# Substitutions in an antibody Fv modelled against Ribonuclease Z

Target, bacterial Ribonuclease Z: MIVKKGANYTLIKPKAKDFDTFLAEFDALYKGLNQTNLILDLSKITNNSAKNINQLLPMLKQSKLLKKSFIVVAQAINIESISNQITCTPTLLEAKDILEMEMIERDLGF

Starting Fv, with heavy (HC) and light (LC) chains each numbered sequentially: VH: EVQLQQPGPVLVKPGASVRMSCKASGYFFYEVYINWVKQSHGKSLEWIGIIQPKNGEAKYNQKFKGKATLTVDTSSSTAYMELNSLTSEDSAVYYCTRLVLKRGGEIPMDYWGQGTSVTVSS VL: DVVLTQTPLSLPVNIGDQASISCKSTKSLRGEFLSPFLDWYLQKPGQSPQLLIYLANKRDSGVPDRFSGSGSGTDFTLKISRVEAEDLGVYYCFQYGGHFTFGSGTKLEIK

The predicted pose of the binder on its target:
């Protein structure tokens, strides 16, 4: 798992191509990562189903309680079936744009 | 189309309060922030505060905490600002504007009310 | 609080002149991904402010290309290549890199 740190965010890129392998690794590390905004770039995972992406929901909810962004980059099959609580976008560029927007909103106190 | 309608000029006495409206039309009032700005005659613009209509939560410039109170009535698509304990320094034009939070960190204030002129008589 | 200092406060011009307005911030306005959180507004006489330039250098829809913005970090400039009568009024920079602040304003007026 590749971990790249920015000033106010951490970019996560799985080395695994399988979602279940990624999820097991990420779940083990999440508690150490949840004090920063997270972008999960799952673009190289081969089985990004809505069911699989929805398994990230418990960690996403925890990050929101901590006032941290949790943004997923994936081109998922059946994007309409992804929970509306999960921010999932097809490109890293869009994920960064969303993170910027969310940080401005939190700076205002929202 | 998009409009923010504010009342015309008001004259008030020192020590009084004034409540001014900002009636929105032409968009989903619930989903767009309302921002309030003060302009004393011939002077710069000052941010007063911002309110989120969907939950009524307001945030204020520290300078205006205790002076200004922001509320909304979503059923009438109307935002309100109340100014209390008025002095001559509160004489100004007060604008409401909608603030659209966009991806990429854009926050355009794309539509403004015409402003309400408040004169605090001495 | 972030303070925006505009210079000059008054800019007398003839129609057809170039105009240049400076806005300096006490804090870098650069976002996490380098976007500059600085906009420009024009208030024409008797009107509400209107957005001209967002993210330091991007023209809002319908704004003529004689308006251009530049800068990053703490130093920003608005230029008008050929002033027209409709350009007269007060120009404000606006920052949102730390809460919200307007600059002091620059009045563009005929000599």
């Amino acid at each position: 798992m590749i971990v790249k740190k920015g000033a106010n965010y951490t970019l996560i890129k799985p080395k695994a191509k399988d979602f279940d392998t990624f999820l097991a690794e990420f779940d083990a590390l999440y508690k150490g990562l949840n004090q920063t905004n997270l972008i999960l770039d799952l673009s190289k995972i081969t089985n990004n189903s809505a069911k699989n992406i929805n398994q990230l929901l418990p960690m996403l909810k925890q990050s929101k309680l901590l006032k941290k962004s949790f943004i997923v980059v994936a081109q998922a099959i059946n994007i309409e079936s992804i929970s509306n609580q999960i921010t999932c976008t097809p490109t890293l560029l869009e994920a960064k744009d969303i993170l910027e927007m969310e940080m401005i909103e939190r700076d205002l106190g929202f | 189309e998009v409009q923010l309608q504010q009342p015309g000029p008001v004259l008030v006495k020192p020590g009084a309060s004034v409540r001014m409206s900002c009636k929105a039309s032409g968009y989903f009032f619930y989903e767009v922030y309302i921002n309030w700005v003060k302009q004393s005659h011939g002077k710069s613009l000052e941010w007063i505060g911002i309110i989120q209509p969907k939950n009524g939560e307001a945030k204020y410039n520290q300078k205006f905490k205790g002076k200004a109170t922001l509320t909304v009535d979503t059923s009438s698509s109307t935002a309100y600002m109340e100014l209390n304990s008025l002095t001559s320094e509160d004489s100004a034009v007060y604008y409401c504007t909608r603030l659209v939070l966009k991806r990429g960190g854009e926050i355009p204030m794309d539509y403004w009310g015409q402003g309400t002129s408040v004169t605090v008589s001495s | 609080d972030v303070v925006l200092t505009q210079t000059p406060l008054s800019l007398p011009v003839n129609i057809g002149d170039q105009a240049s307005i400076s806005c300096k911030s006490t804090k870098s306005l650069r976002g996490e991904f380098l976007s500059p959180f600085l906009d420009w507004y024009l208030q024409k006489p008797g009107q509400s402010p209107q957005l001209l330039i967002y993210l330091a250098n991007k023209r809002d829809s319908g704004v003529p290309d004689r308006f251009s913005g530049s800068g990053s970090g703490t130093d920003f400039t608005l230029k008008i290549s050929r002033v027209e009568a409709e350009d007269l009024g007060v120009y404000y920079c606006f920052q949102y890199g730390g809460h919200f602040t307007f600059g002091s304003g620059t009045k563009l007026e005929i000599k």

All structures and outcomes below are computed predictions, and none was tested experimentally.

## LC serine 35 to isoleucine and LC tyrosine 96 to serine

The first candidate replaced LC Ser35, which grazed target Glu100, and LC Tyr96, which rested against target Ile104. The pair was a probable impairment to binding, and the starting design remained the incumbent. No reliable pose emerged. Losing the aromatic ring may have uncovered Ile104, but neither substitution was isolated.

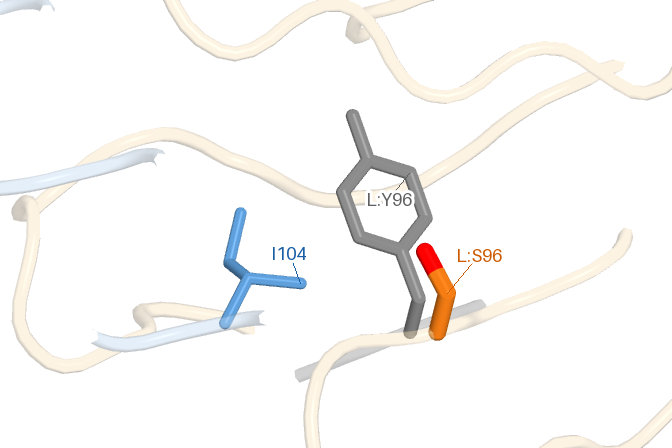
LC tyrosine 96 to serine, overlaid on the earlier pose beside target Ile104, with the old side chain gray, the new orange and the target blue. In every panel, a dashed line is a polar contact in that particular model; the text follows the consensus of the predictions, so the two can differ.

## HC alanine 58 to threonine

Threonine replaced HC Ala58, a CDR-H2 residue without stable target contacts. The call on predicted binding was strongly unfavorable. The complex could not be modelled confidently, so contacts offered no explanation, although a branched side chain might have distorted the loop.

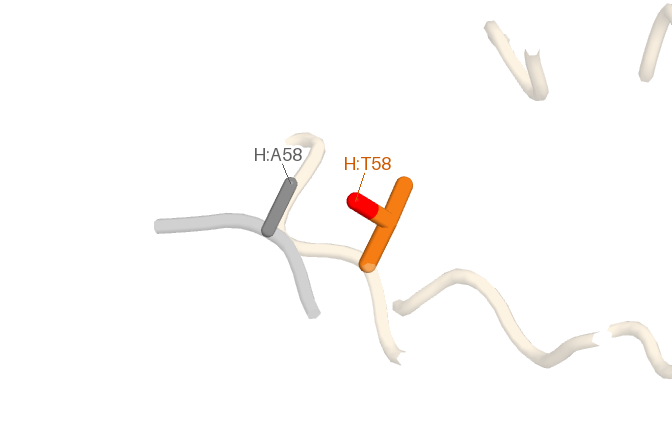
HC alanine 58 to threonine, with no target residue near enough to show.

## LC serine 35 to isoleucine and LC phenylalanine 37 to tyrosine

Both substitutions fell in CDR-L1, where Ser35 brushed target Glu100 and Phe37 lay against target Glu100 and Ile104. The predicted outcome was a loss of binding. Without a dependable pose, the effects of the bulkier isoleucine and the added hydroxyl remained unresolved.

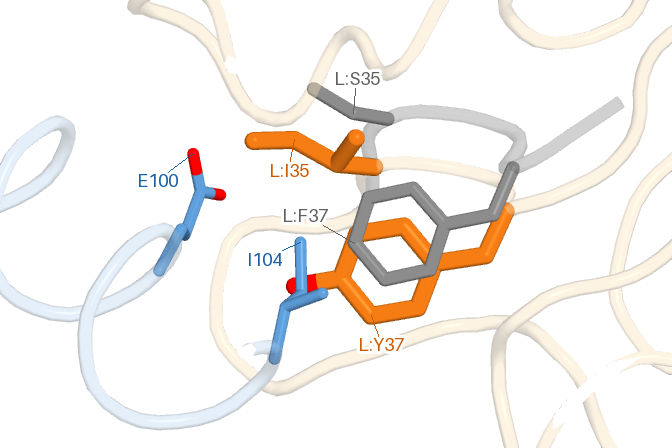
LC phenylalanine 37 to tyrosine and serine 35 to isoleucine, with target Glu100 and Ile104.

## HC arginine 103 to glutamine

Glutamine replaced HC Arg103, which leaned on target Ile98 from CDR-H3. The computed effect on binding was severely detrimental. No trustworthy structure resulted, but the acidic target helix may favor arginine's positive charge and reach over a shorter, neutral amide.

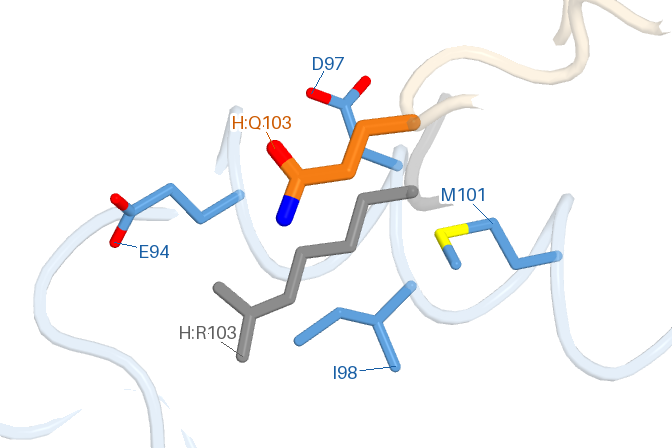
HC arginine 103 to glutamine, with target Glu94, Asp97, Ile98 and Met101.

## HC glutamine 52 to lysine and LC glutamate 32 to serine

HC Gln52 touched target Phe110, while LC Glu32 hydrogen-bonded to target Ala7, Asn8 and Glu100 and contacted Tyr9 and Met103. With lysine and serine in their respective places, predicted binding went down.

HC Lys52 retained its contact and formed a salt bridge with target Glu105. LC Ser32, however, only skimmed the helix, and LC Phe33 and Tyr96 also lost contacts. Serine was probably too short to reach the target loop around Asn8, a loss the salt bridge apparently could not offset.

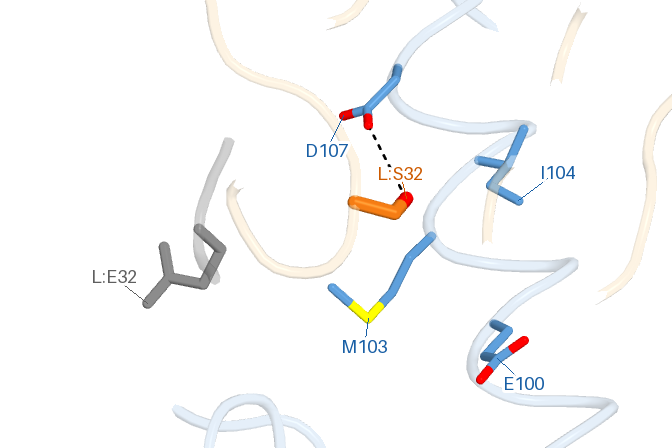
LC glutamate 32 to serine, with the old binder overlaid on the new pose near target Glu100, Met103, Ile104 and Asp107.

## HC lysine 59 to asparagine and HC glycine 104 to tyrosine

HC Lys59 contacted target Gly109 and Phe110, and HC Gly104 shared a backbone hydrogen bond with target Asp97. Substituting both yielded a binder predicted to grip more firmly, and it became the incumbent.

HC Asn59 additionally reached target Leu108, as did HC Trp47. HC Tyr104 kept a backbone bond to Asp97 and lay against it, while HC Arg103 gained a salt bridge to the same residue. Some contacts elsewhere lapsed, including that of HC Leu101 with target Met101. A closer fit at either end of the helix could have explained the gain.

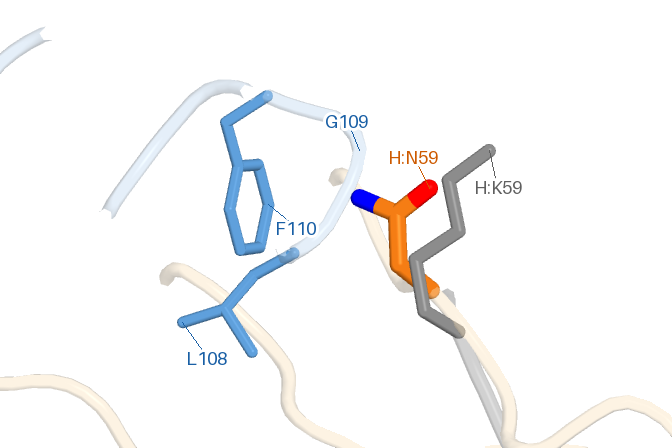
HC lysine 59 to asparagine, with target Leu108, Gly109 and Phe110.

## LC glycine 31 to threonine

Threonine replaced LC Gly31, which made glancing contact with target Glu100. This was a probable impairment to binding. Threonine touched Glu100 just as lightly, and HC Asn59 lost contact with target Phe110. CDR-L1 may have needed glycine's backbone freedom.

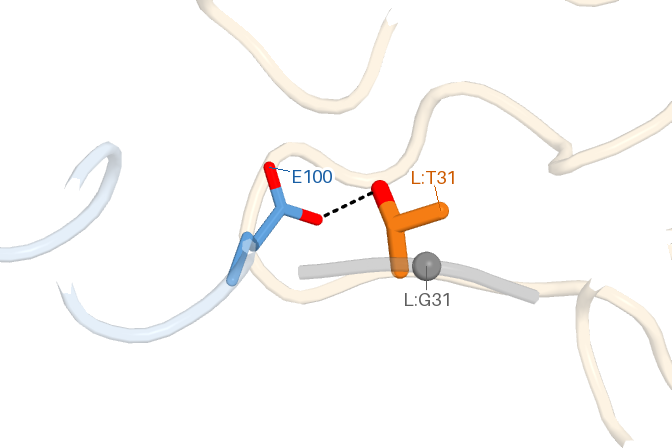
LC glycine 31 to threonine, with target Glu100.

## HC lysine 54 to arginine and HC asparagine 59 to lysine

This candidate altered HC Lys54, which had no persistent target contact, and reverted HC Asn59, which spanned target Leu108 to Phe110. The call on modelled binding was strongly unfavorable. No reliable pose was found. The reversion may have undone a useful fit, but its share of the loss was unknown.

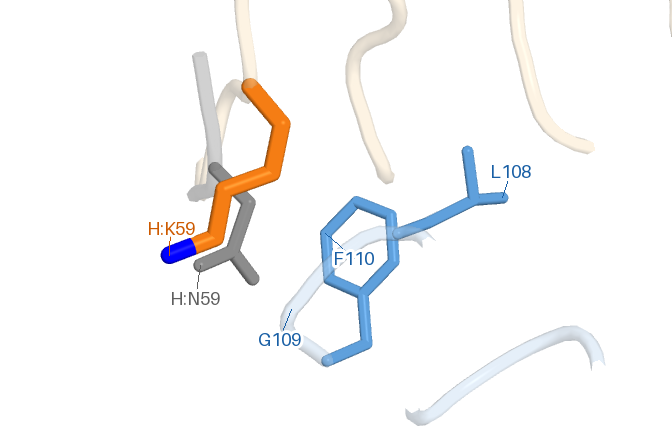
HC asparagine 59 to lysine, with target Leu108, Gly109 and Phe110.

## HC glycine 105 to arginine and LC phenylalanine 33 to tryptophan

The HC Gly105 backbone hydrogen-bonded to target Glu100, and LC Phe33 sat against target Leu93, Lys96, Asp97 and Glu100. The predicted outcome of enlarging both was a large loss of binding. The candidate could not be placed confidently, and either side chain might have crowded the region around Glu100.

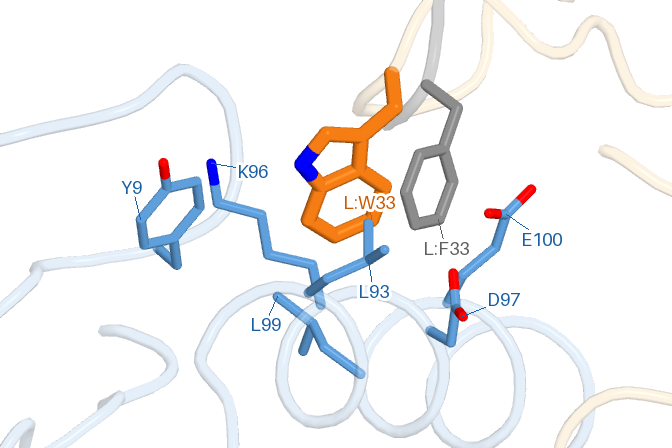
LC phenylalanine 33 to tryptophan, with target Tyr9, Leu93, Lys96, Asp97, Leu99 and Glu100.

## LC phenylalanine 37 to tyrosine

LC Phe37, lying against target Glu100 and Ile104, was now substituted alone. The expected effect on binding was neutral, and the incumbent was retained. Tyrosine preserved both contacts and hydrogen-bonded to Glu100, but LC Glu32 lost its own bond to that residue, suggesting an even trade. In hindsight, LC Ile35 was the likelier liability in the earlier pairing.

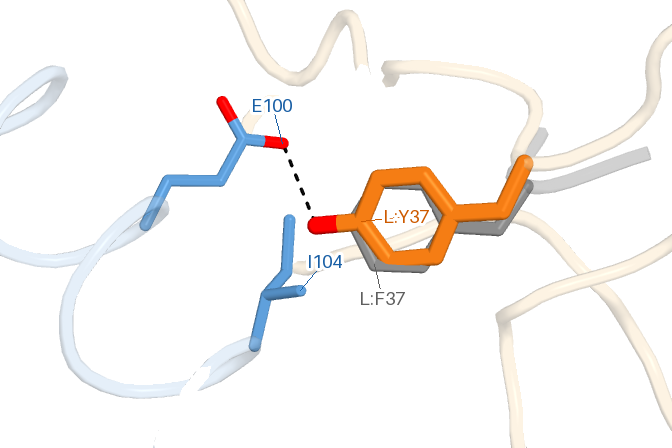
LC phenylalanine 37 to tyrosine, with target Glu100 and Ile104.

## LC histidine 99 to arginine

LC His99 in CDR-L3 touched and hydrogen-bonded to target Asp107. With arginine there, predicted binding went up, and the candidate became the incumbent.

Arginine kept the hydrogen bonds. Elsewhere, HC Tyr104 gained contact with target Leu93, while HC Ile107 parted from target Ile104. A positive charge plausibly suited this acidic surface, although arginine formed no salt bridge and the contacts did not clearly explain the gain.

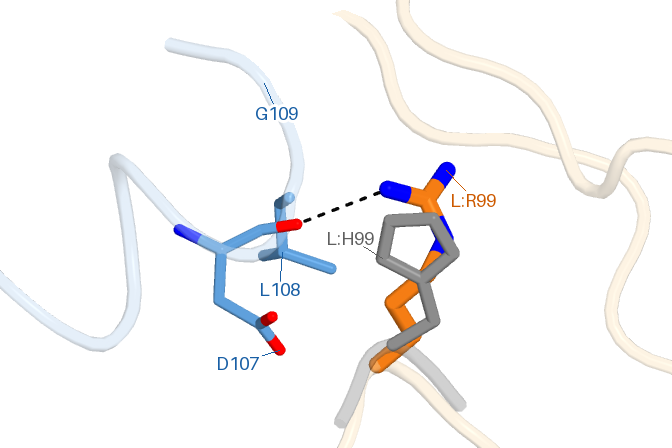
LC histidine 99 to arginine, with target Asp107, Leu108 and Gly109.

## LC glutamate 32 to serine and LC phenylalanine 37 to tyrosine

In the incumbent, LC Glu32 bonded to target Asn8 and Glu100 and touched Tyr9, while LC Phe37 covered target Glu100 and Ile104. The double substitution yielded a binder expected to hold less firmly.

Both new residues hydrogen-bonded to Glu100, but serine reached neither Asn8 nor Tyr9. Because the tyrosine had been neutral in the previous incumbent, losing glutamate's reach was the likelier cause.

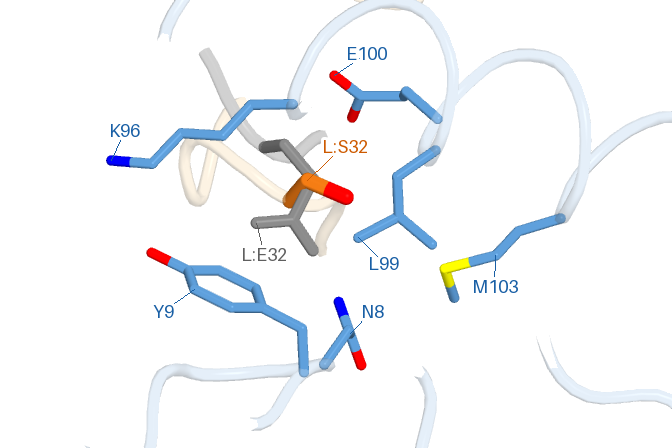
LC glutamate 32 to serine, with target Asn8, Tyr9, Lys96, Leu99, Glu100 and Met103.

## LC serine 35 to isoleucine and LC tyrosine 96 to serine

This pair recurred in the current incumbent, where LC Ser35 had no stable contact and LC Tyr96 still met target Ile104. It was a probable impairment to binding, and a large one. Isoleucine only grazed target Glu100, serine scarcely reached Ile104, and LC Phe33 shifted its contacts. This was consistent with lost hydrophobic cover over Ile104, although isoleucine could also have disturbed CDR-L1.

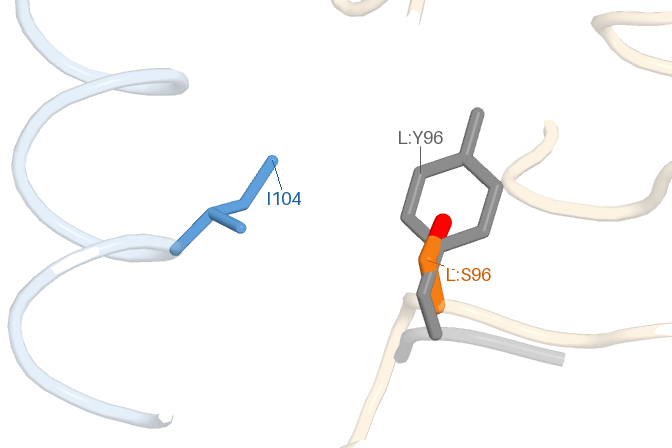
LC tyrosine 96 to serine, with target Ile104.

## HC asparagine 59 to lysine and LC arginine 99 to phenylalanine

HC Asn59 lay along target Leu108 to Phe110, and LC Arg99 hydrogen-bonded to target Asp107. Replacing both drew a strongly unfavorable call on predicted binding. No credible pose was obtained. Phenylalanine lacks arginine's charge and side-chain hydrogen bond donors, which may have compounded any cost of the lysine.

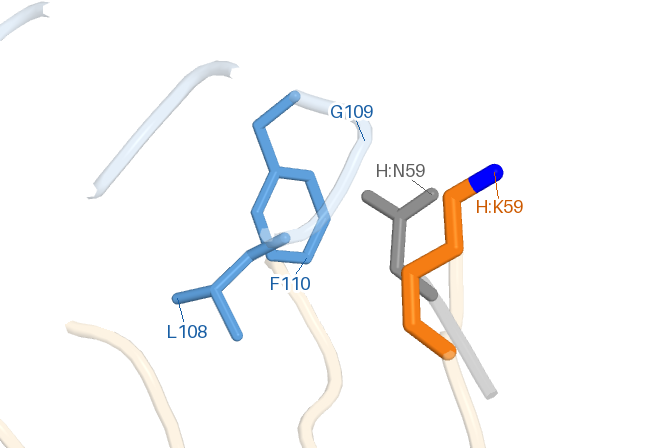
HC asparagine 59 to lysine, beside target Leu108, Gly109 and Phe110.

## HC asparagine 59 to lysine

HC Asn59, contacting target Leu108, Gly109 and Phe110, was next reverted alone. The computed outcome was a loss of binding. Lysine touched the same residues and even added a hydrogen bond to the Gly109 backbone, so the contacts did not explain the result. Partly burying its charge may have cost more than the bond returned.

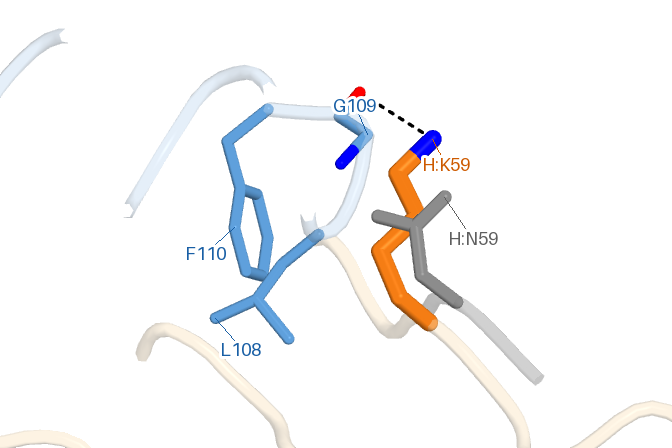
HC asparagine 59 to lysine, near target Leu108, Gly109 and Phe110.

## HC tyrosine 104 to glycine and LC leucine 34 to aspartate

HC Tyr104 touched target Leu93 and Asp97, bonding to the latter through its backbone, whereas LC Leu34 had no lasting contact. The predicted effect of the two substitutions on binding was favorable, and both were kept.

Glycine maintained a backbone bond to Asp97, and aspartate made no stable contact. HC Tyr33, Leu101 and Arg103 gained contacts with target Glu105, Ile104 and Ile98, respectively, although Arg103 lost its salt bridge. Glycine may have let CDR-H3 resettle along the helix, or aspartate may have acted indirectly; their effects were not separated.

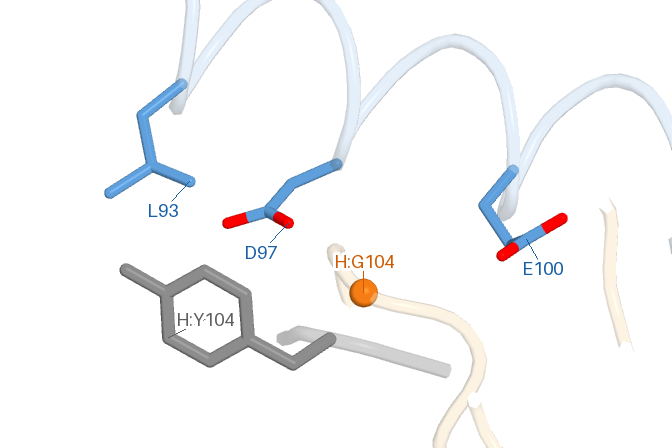
HC tyrosine 104 to glycine, with target Leu93, Asp97 and Glu100.

## The resulting design and what the target favored

The best design carried HC lysine 59 to asparagine, LC leucine 34 to aspartate and LC histidine 99 to arginine. It was predicted to bind far better than the starting Fv, through a confidently modelled interface.

Final sequence: VH: EVQLQQPGPVLVKPGASVRMSCKASGYFFYEVYINWVKQSHGKSLEWIGIIQPKNGEANYNQKFKGKATLTVDTSSSTAYMELNSLTSEDSAVYYCTRLVLKRGGEIPMDYWGQGTSVTVSS VL: DVVLTQTPLSLPVNIGDQASISCKSTKSLRGEFDSPFLDWYLQKPGQSPQLLIYLANKRDSGVPDRFSGSGSGTDFTLKISRVEAEDLGVYYCFQYGGRFTFGSGTKLEIK

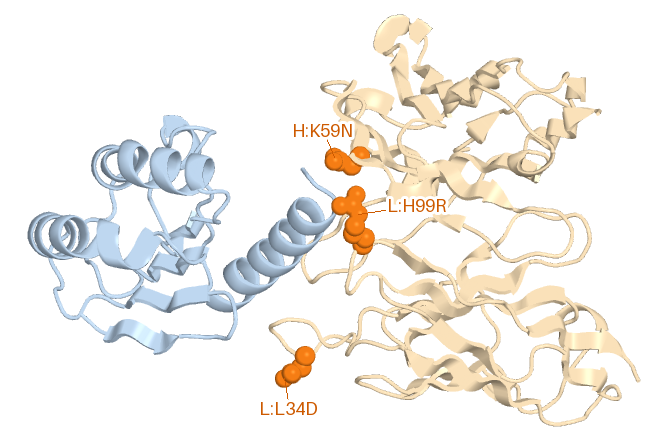
The final complex, with the target pale blue, the binder pale orange and side chains differing from the start as orange spheres.

The predictions favored a binder that covered the hydrophobic residues of an acidic target helix and its flanks. LC Phe33 met target Tyr9 and Leu99; LC Phe37, LC Tyr96 and HC Leu101 surrounded target Ile104; and LC Phe100 met target Leu108. HC Tyr33, Ile50, Gln52, Glu57 and Asn59 gathered around target Phe110. Several of these positions were never varied, so their importance was inferred from contacts alone.

The preferred side chains were arginine at HC 103 and LC 99, neutral asparagine over lysine at HC 59, and probably glutamate at LC 32 to reach target Asn8. LC 37 accepted either phenylalanine or tyrosine. Glycine at HC 104 and aspartate at LC 34 were supported only as a pair.

The predictions disfavored threonine in place of the small residues at HC 58 and LC 31. On the weaker evidence of paired substitutions, they also disfavored isoleucine at LC 35, serine at LC 96, and added bulk at HC 105 and LC 33. A new hydrogen bond or salt bridge did not by itself ensure better predicted binding, particularly when existing contacts were lost alongside it.